Q: A histidine sits among methionines on one face of the copper(I)-binding protein from Sulfuricellaceae, and an 81-residue minibinder is modelled against it.

The target reads: MLCTLLFSGSNALAKSDNLTVSKAWVRATVPGQEVSGAFMDLTSKTNARLIKAESPVAEIVEIHSMSMQNGVMNMREIKELDLPAGKTIQLAPGGFHIMLINLSKQLKAGDSIPIKLTIKEAGNTDSVISIDAKVK

The starting binder reads: DLREILEEILESADPNDPNSIKIYEIYVQIADVVEKGIDRDEVIDILRQLWALYEQAPKLTSKQKRIIEKLMIKASKLLNQ

Here is the predicted structure of the unmutated complex.
Amino acid sequence: MLCTLLFSGSNALAKSDNLTVSKAWVRATVPGQEVSGAFMDLTSKTNARLIKAESPVAEIVEIHSMSMQNGVMNMREIKELDLPAGKTIQLAPGGFHIMLINLSKQLKAGDSIPIKLTIKEAGNTDSVISIDAKVK
Amino acid sequence: DLREILEEILESADPNDPNSIKIYEIYVQIADVVEKGIDRDEVIDILRQLWALYEQAPKLTSKQKRIIEKLMIKASKLLNQ
């Protein structure tokens, strides 16, 4: 049984039978905080790349990697995240994740946040998958 | 507002803690933006730095986490001016 976190936008998942998105969630914000992060597990049946993320709740949405330099965690925007066939890639706190910048509203626990992912597959074909992420 | 945040930063400052040093450096960037005039790209970069620290929750004290939240709120307000 698929996780309910794959719900909203399920038609996009059906069009891209090769991608499973699970455990999608977004960190709740305090009033006045207009930045947050989205997290999820991505599994692609074929070699693919995550190349874009979008959400109507944020003006700017970026895919980020984390690294340690001189004892401090640094975050760097990346243009693409590789999704090797058959491997689950985790976007988790302290690792790869999606940053939401300039939020149009406070994100309250229990809210459902639509996120649109653009995946580039072999042959340079783009596909778009829409998901809902629960705010926690 | 910025003065109060600086006081909290200095009260919890640890020169041997890289996160403590980074928090102060980001505070200085915010103060500079307020003084010199707001550049949207600089404010977004400040927010990226703050979010990166915030994601390090296992290494942050509760006080540092609250300070970072206050800085994110301040930078968010600057972004929408």

How do they meet?

A: That histidine, target H97, forms a hydrogen bond with binder W51, which lies across the target's strands. Binder helices 3 and 4 supply the contacts. All structures and binding effects here are computed predictions, not experimental findings.

Q: The starting binder is our reference until something beats it. What follows from N to F at position 19, A to S at position 52 and E to R at position 55?

A: Together they are expected to hurt. F19, in helix 2, only grazes target V72. S52 keeps target M75 and adds a hydrogen bond to the M73 backbone. R55 leaves target F39 and bonds to H97 and the backbone of A92, P93 and G95. These added contacts do not explain the loss.

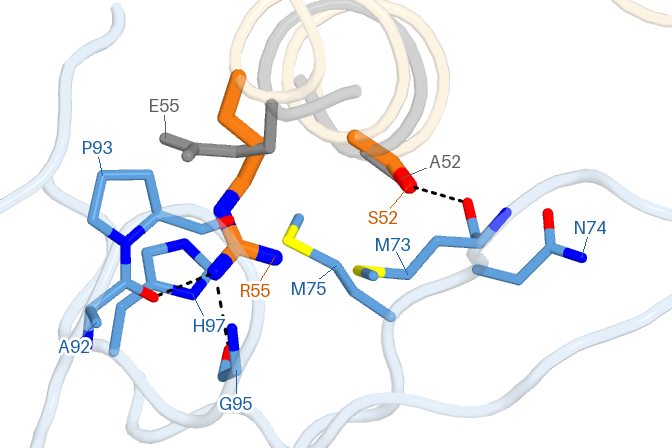
Binder E to R at position 55 and A to S at position 52 near target M73, M75 and H97, with old side chains gray, new ones orange and target residues blue. Here and below, any dashes link polar atoms that lie close in one sampled model; a bond that most other predictions lack is treated as absent in the text.

Q: What about I to V at position 73, in helix 4?

A: This binder is predicted to bind more tightly and becomes the reference. Isoleucine rests against target V30 and G32, whereas valine meets G32 and Q33. The shorter branched side chain may fit this loop more comfortably.

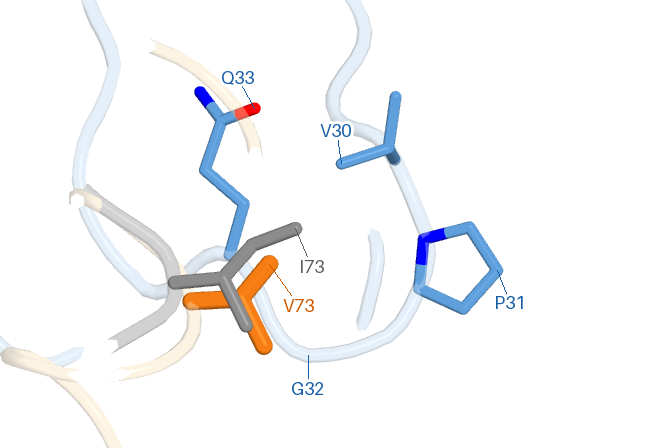
Binder I to V at position 73 beside the target loop from V30 to Q33.

Q: And R to V at position 40 with E to D at position 55, both in helix 3?

A: The pair is predicted to diminish binding. V40 gives up arginine's salt bridge to target E59. D55 still pairs with target R27 but shifts from F39 to P93, and binder N80 loses its hydrogen bond to target N102. The missing charge pair is a plausible cause, though neither edit is isolated.

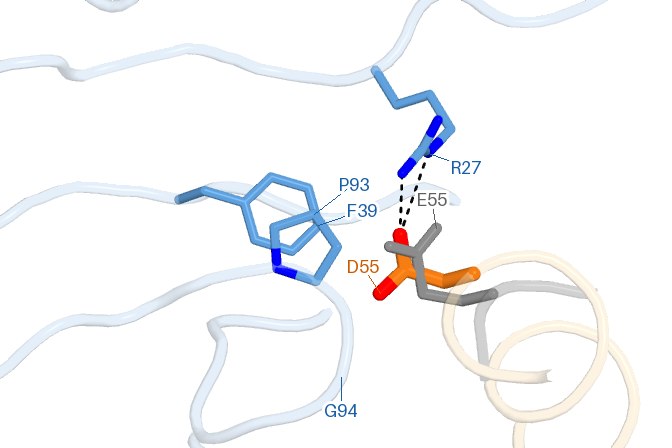
Binder E to D at position 55 near target R27, F39 and P93.

Q: The next round combines L to F at position 47, Y to W at position 54 and Q to E at position 56. What happens?

A: They are expected to hurt badly. In the reference, L47 touches target V35, Y54 skims target R27, and Q56 lies against target M66, M73 and G94, bonding to the glycine's backbone. The variant cannot be placed reliably, so blaming the extra bulk or the new charge would be a guess.

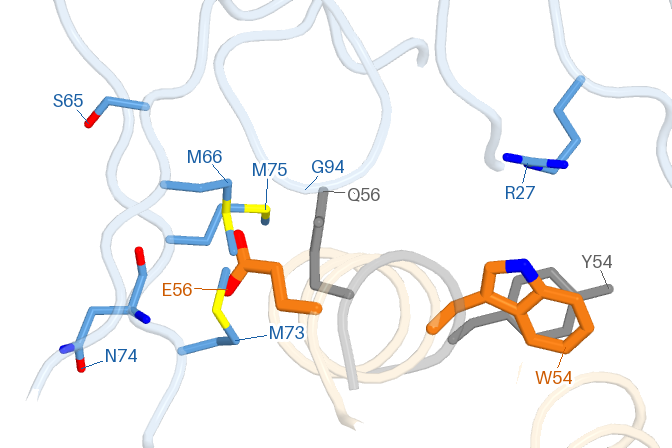
Binder Q to E at position 56 and Y to W at position 54, overlaid on the reference pose near target R27, M66 and G94.

Q: How does N to H at position 80 fare?

A: It is predicted to stabilize the complex, and H80 joins V73 in the reference. Near the end of helix 4, asparagine hydrogen-bonds to target E34 and N102. Histidine keeps only the bond to E34 but also rests against that residue, so its ring may offer a useful mix of polarity and surface.

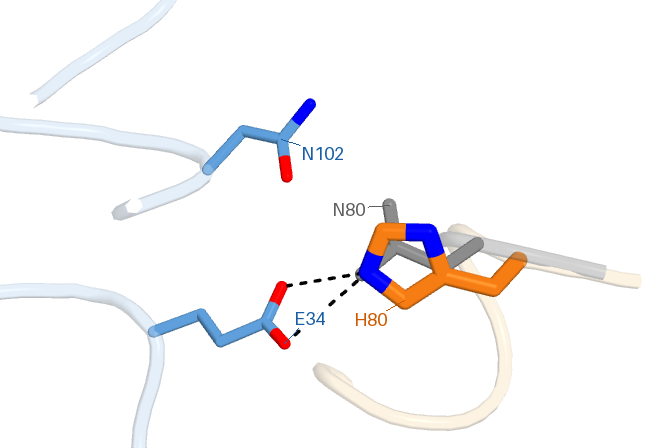
Binder N to H at position 80 beside target E34 and N102.

Q: What of E to L at position 55 with L to Q at position 79?

A: The variant is predicted to bind far more weakly, and it sits differently on the target. L55 trades the salt bridge with target R27 and contact with F39 for M73 and M75. Q79 leaves target N102 and just brushes E62 and E77. With the whole binder displaced, the blame cannot be divided.

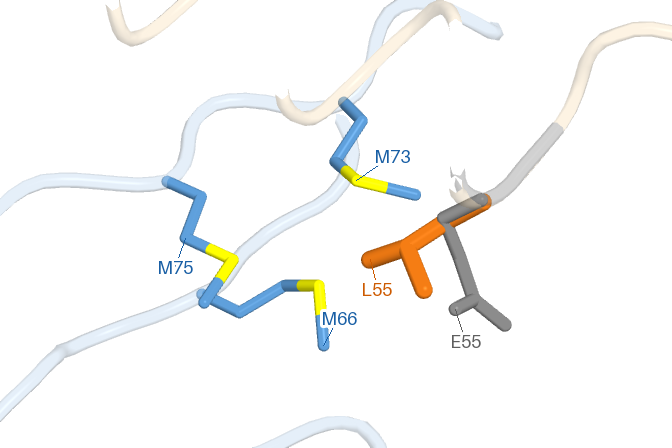
Binder E to L at position 55 near target M66, M73 and M75, with the reference binder overlaid on the new pose.

Q: And E to D at position 69, in helix 4?

A: That is predicted to diminish binding sharply. Glutamate lies against target V30, while aspartate hardly reaches V30 or Q33. Binder Q56, P58 and V73 also lose contact with target G94, M68 and Q33, respectively. Since the charge is unchanged, glutamate's extra length probably matters.

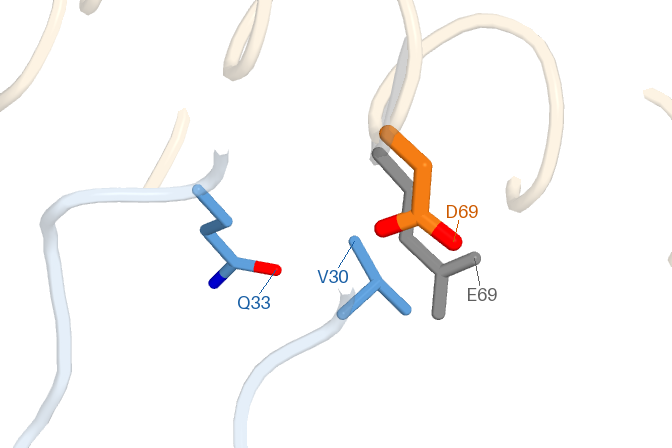
Binder E to D at position 69 beside target V30 and Q33.

Q: What does H to K at position 80 do?

A: It is expected to hurt. Lysine stays against target E34, forms a salt bridge with it and hydrogen-bonds to N102, so the contacts alone give no reason. Perhaps holding a flexible lysine in place costs more than the charge pair returns.

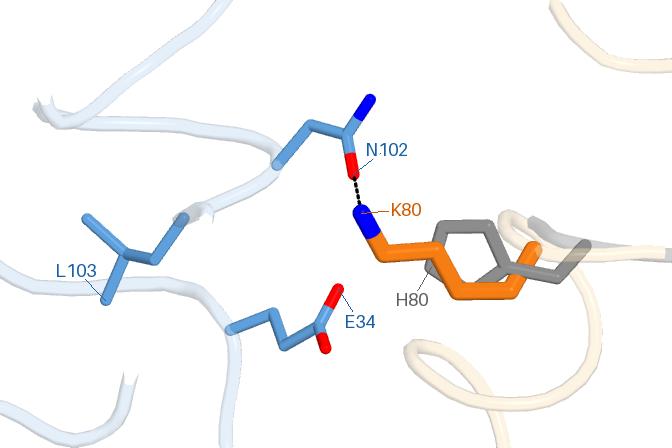
Binder H to K at position 80 near target E34, N102 and L103.

Q: And V to A at position 73?

A: Alanine is predicted to destabilize the complex greatly. It keeps target G32 but loses Q33, and binder W51 loses its hydrogen bond to target H97. Taken with isoleucine, this suggests a preferred size at the loop, with valine between too much and too little.

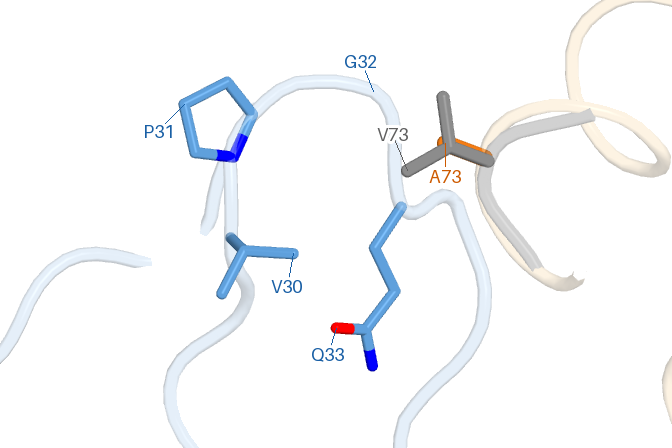
Binder V to A at position 73 beside target V30, G32 and Q33.

Q: What comes of L to K at position 6 with A to S at position 52?

A: They are predicted to boost binding, and both enter the reference. Position 6, in helix 1, has no lasting target contact either way. Serine touches target M75 as alanine does, while binder P58 loses target M68. The contacts leave this gain unexplained.

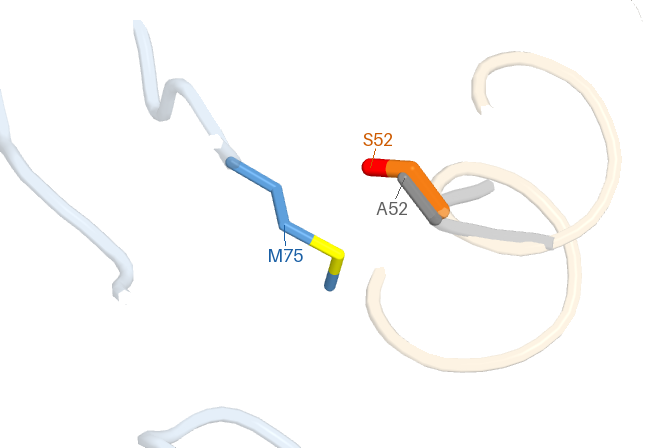
Binder A to S at position 52 beside target M75.

Q: How about S to N at position 76 with H to L at position 80?

A: This variant is predicted to bind much more weakly. In the reference, both positions touch target E34 and hydrogen-bond to it, S76 through the target's backbone. Leucine's side chain cannot make such a bond, and asparagine may be too large, but there is no dependable model of the new complex to confirm either idea.

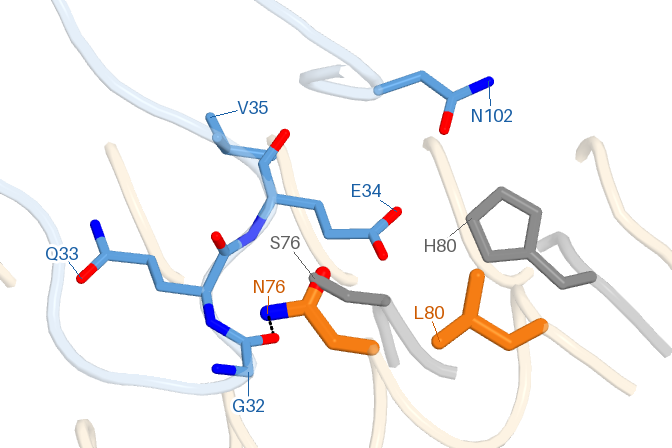
Binder S to N at position 76 and H to L at position 80 near target E34 and N102.

Q: This round has L to K at position 10, W to F at position 51 and K to L at position 59. What is the result?

A: The set is expected to help, and all three carry into the reference. F51 keeps tryptophan's contacts with target R27, V35, S36, G37 and M99, but neither touches nor bonds to H97. That bond therefore looks dispensable. Positions 10, in helix 1, and 59, in a loop, make no sustained target contact before or after, yet they may share the credit.

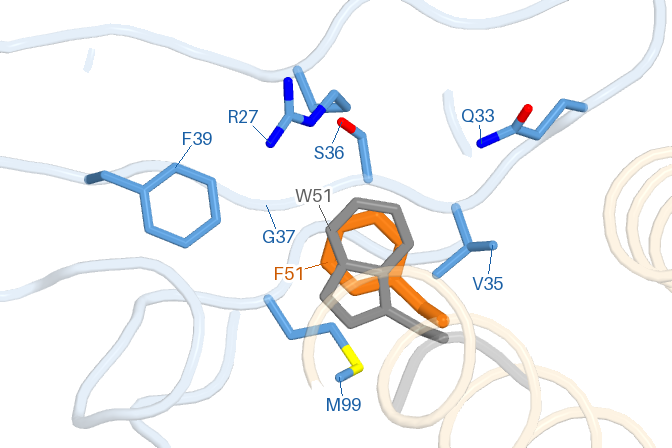
Binder W to F at position 51 among target R27, V35, G37 and M99.

Q: And I to V at position 44, L to M at position 47 and E to M at position 55?

A: Predicted binding is essentially unchanged, so the reference stands. V44 keeps target I60 and I101, and M47 adds target E34 and I101 to V35. M55 loses the salt bridge to target R27 but lies against F39, P93 and H97. Binder S76 gains a bond to the backbone of target G32. These gains may offset the lost charge pair.

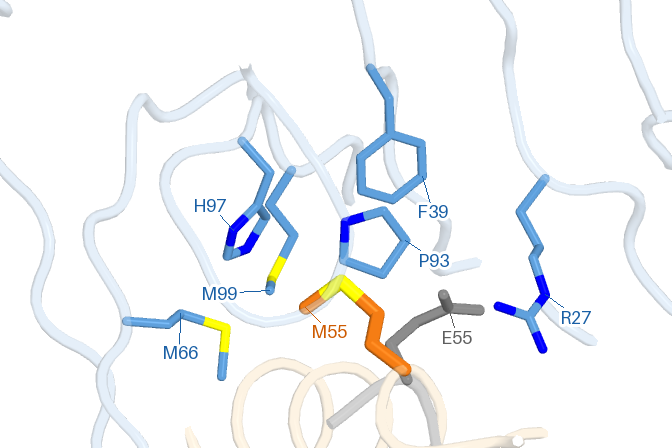
Binder E to M at position 55 near target R27, F39, P93 and H97.

Q: What about F to H at position 51, E to D at position 55 and Q to E at position 56?

A: They are predicted to destabilize the complex severely. H51 keeps target V35, S36 and M99 and bonds to the G37 backbone, but loses R27, which binder Y54 now touches. D55 retains the salt bridge without reaching target F39, and E56 stays on target G94. A small polar ring may suit this patch poorly, although D55 and E56 each appear in another losing variant too.

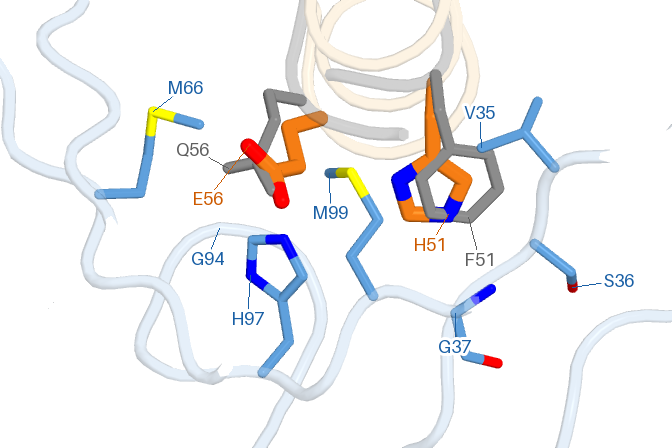
Binder F to H at position 51 and Q to E at position 56 near target V35, G37, G94 and M99.

Q: And L to F at position 79 with H to D at position 80?

A: That combination is predicted to diminish binding. F79 rests on target N102 just as leucine does. D80 replaces histidine's hydrogen bond with a negative charge close to target E34, making repulsion the likelier cause.

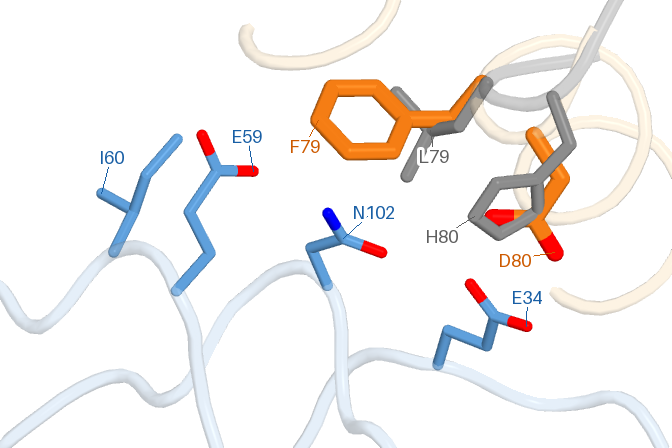
Binder L to F at position 79 and H to D at position 80 near target E34 and N102.

Q: What does Q to M at position 56 do?

A: It is expected to make little difference and is not kept. Glutamine now touches only target G94, while methionine also reaches M66, M73 and M75. Extra contact with these flexible methionines apparently brings no net benefit.

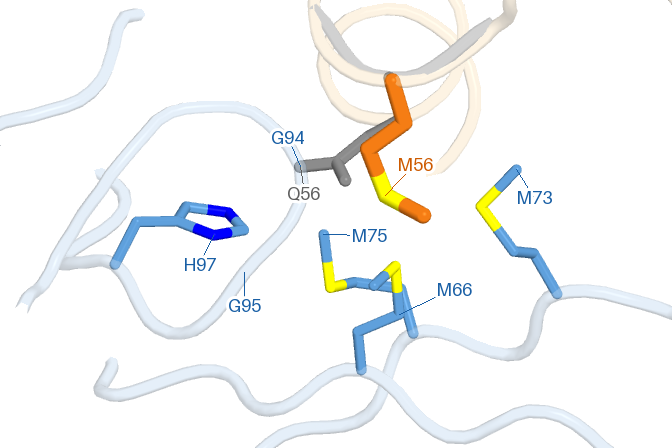
Binder Q to M at position 56 among target M66, M73, M75 and G94.

Q: How do R to H at position 48, F to Y at position 51 and S to Y at position 76 fare?

A: They are expected to hurt a great deal, and no trustworthy arrangement emerges. In the reference, R48 pairs with target E62 and lies against H64 and M99, F51 covers the strands, and S76 bonds to target E34. Histidine probably cannot keep that salt bridge, and either tyrosine could crowd the interface.

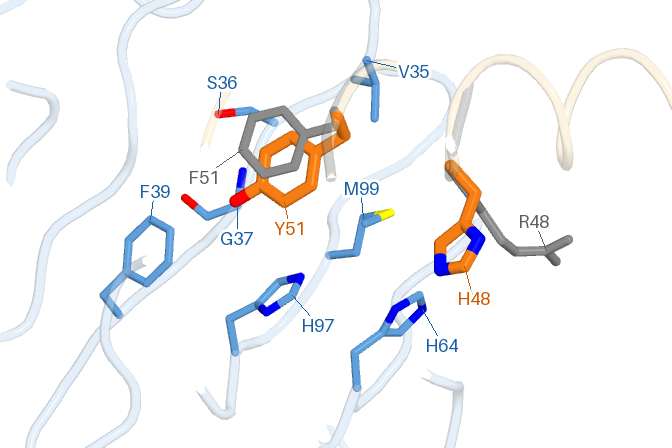
Binder R to H at position 48 and F to Y at position 51, overlaid on the reference pose near target V35, H64 and M99.

Q: Which design comes out best overall?

A: The one carrying K6, K10, F51, S52, L59, V73 and H80, which is predicted to bind far more tightly than the start, with a confidently modelled interface.

Its sequence is: DLREIKEEIKESADPNDPNSIKIYEIYVQIADVVEKGIDRDEVIDILRQLFSLYEQAPLLTSKQKRIIEKLMVKASKLLHQ

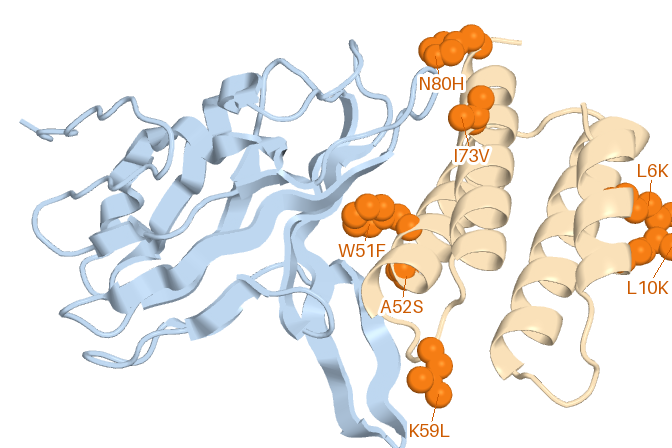
The final complex, with the target pale blue, the binder pale orange and side chains that differ from the start as orange spheres.

Q: So what does this target want from a binder?

A: On helix 3, the predictions favor a nonpolar aromatic ring at position 51 over target V35, G37 and M99, with hydrophobic side chains at 44 and 47. Around them, binder R40, R48 and E55 pair with target E59, E62 and R27, though methionine at 55 is tolerated alongside other edits.

On helix 4, they favor a close fit to the target's loop: glutamate at 69, valine at 73 and histidine at 80. Binder S76 also holds target E34, while binder M72 and L79 add packing.

They argue against shortening 69 or 73 further, and against lysine at 80. Less certainly, since those edits come in groups, they disfavor removing either arginine, enlarging 76, placing histidine at 51 or putting an acid beside target E34.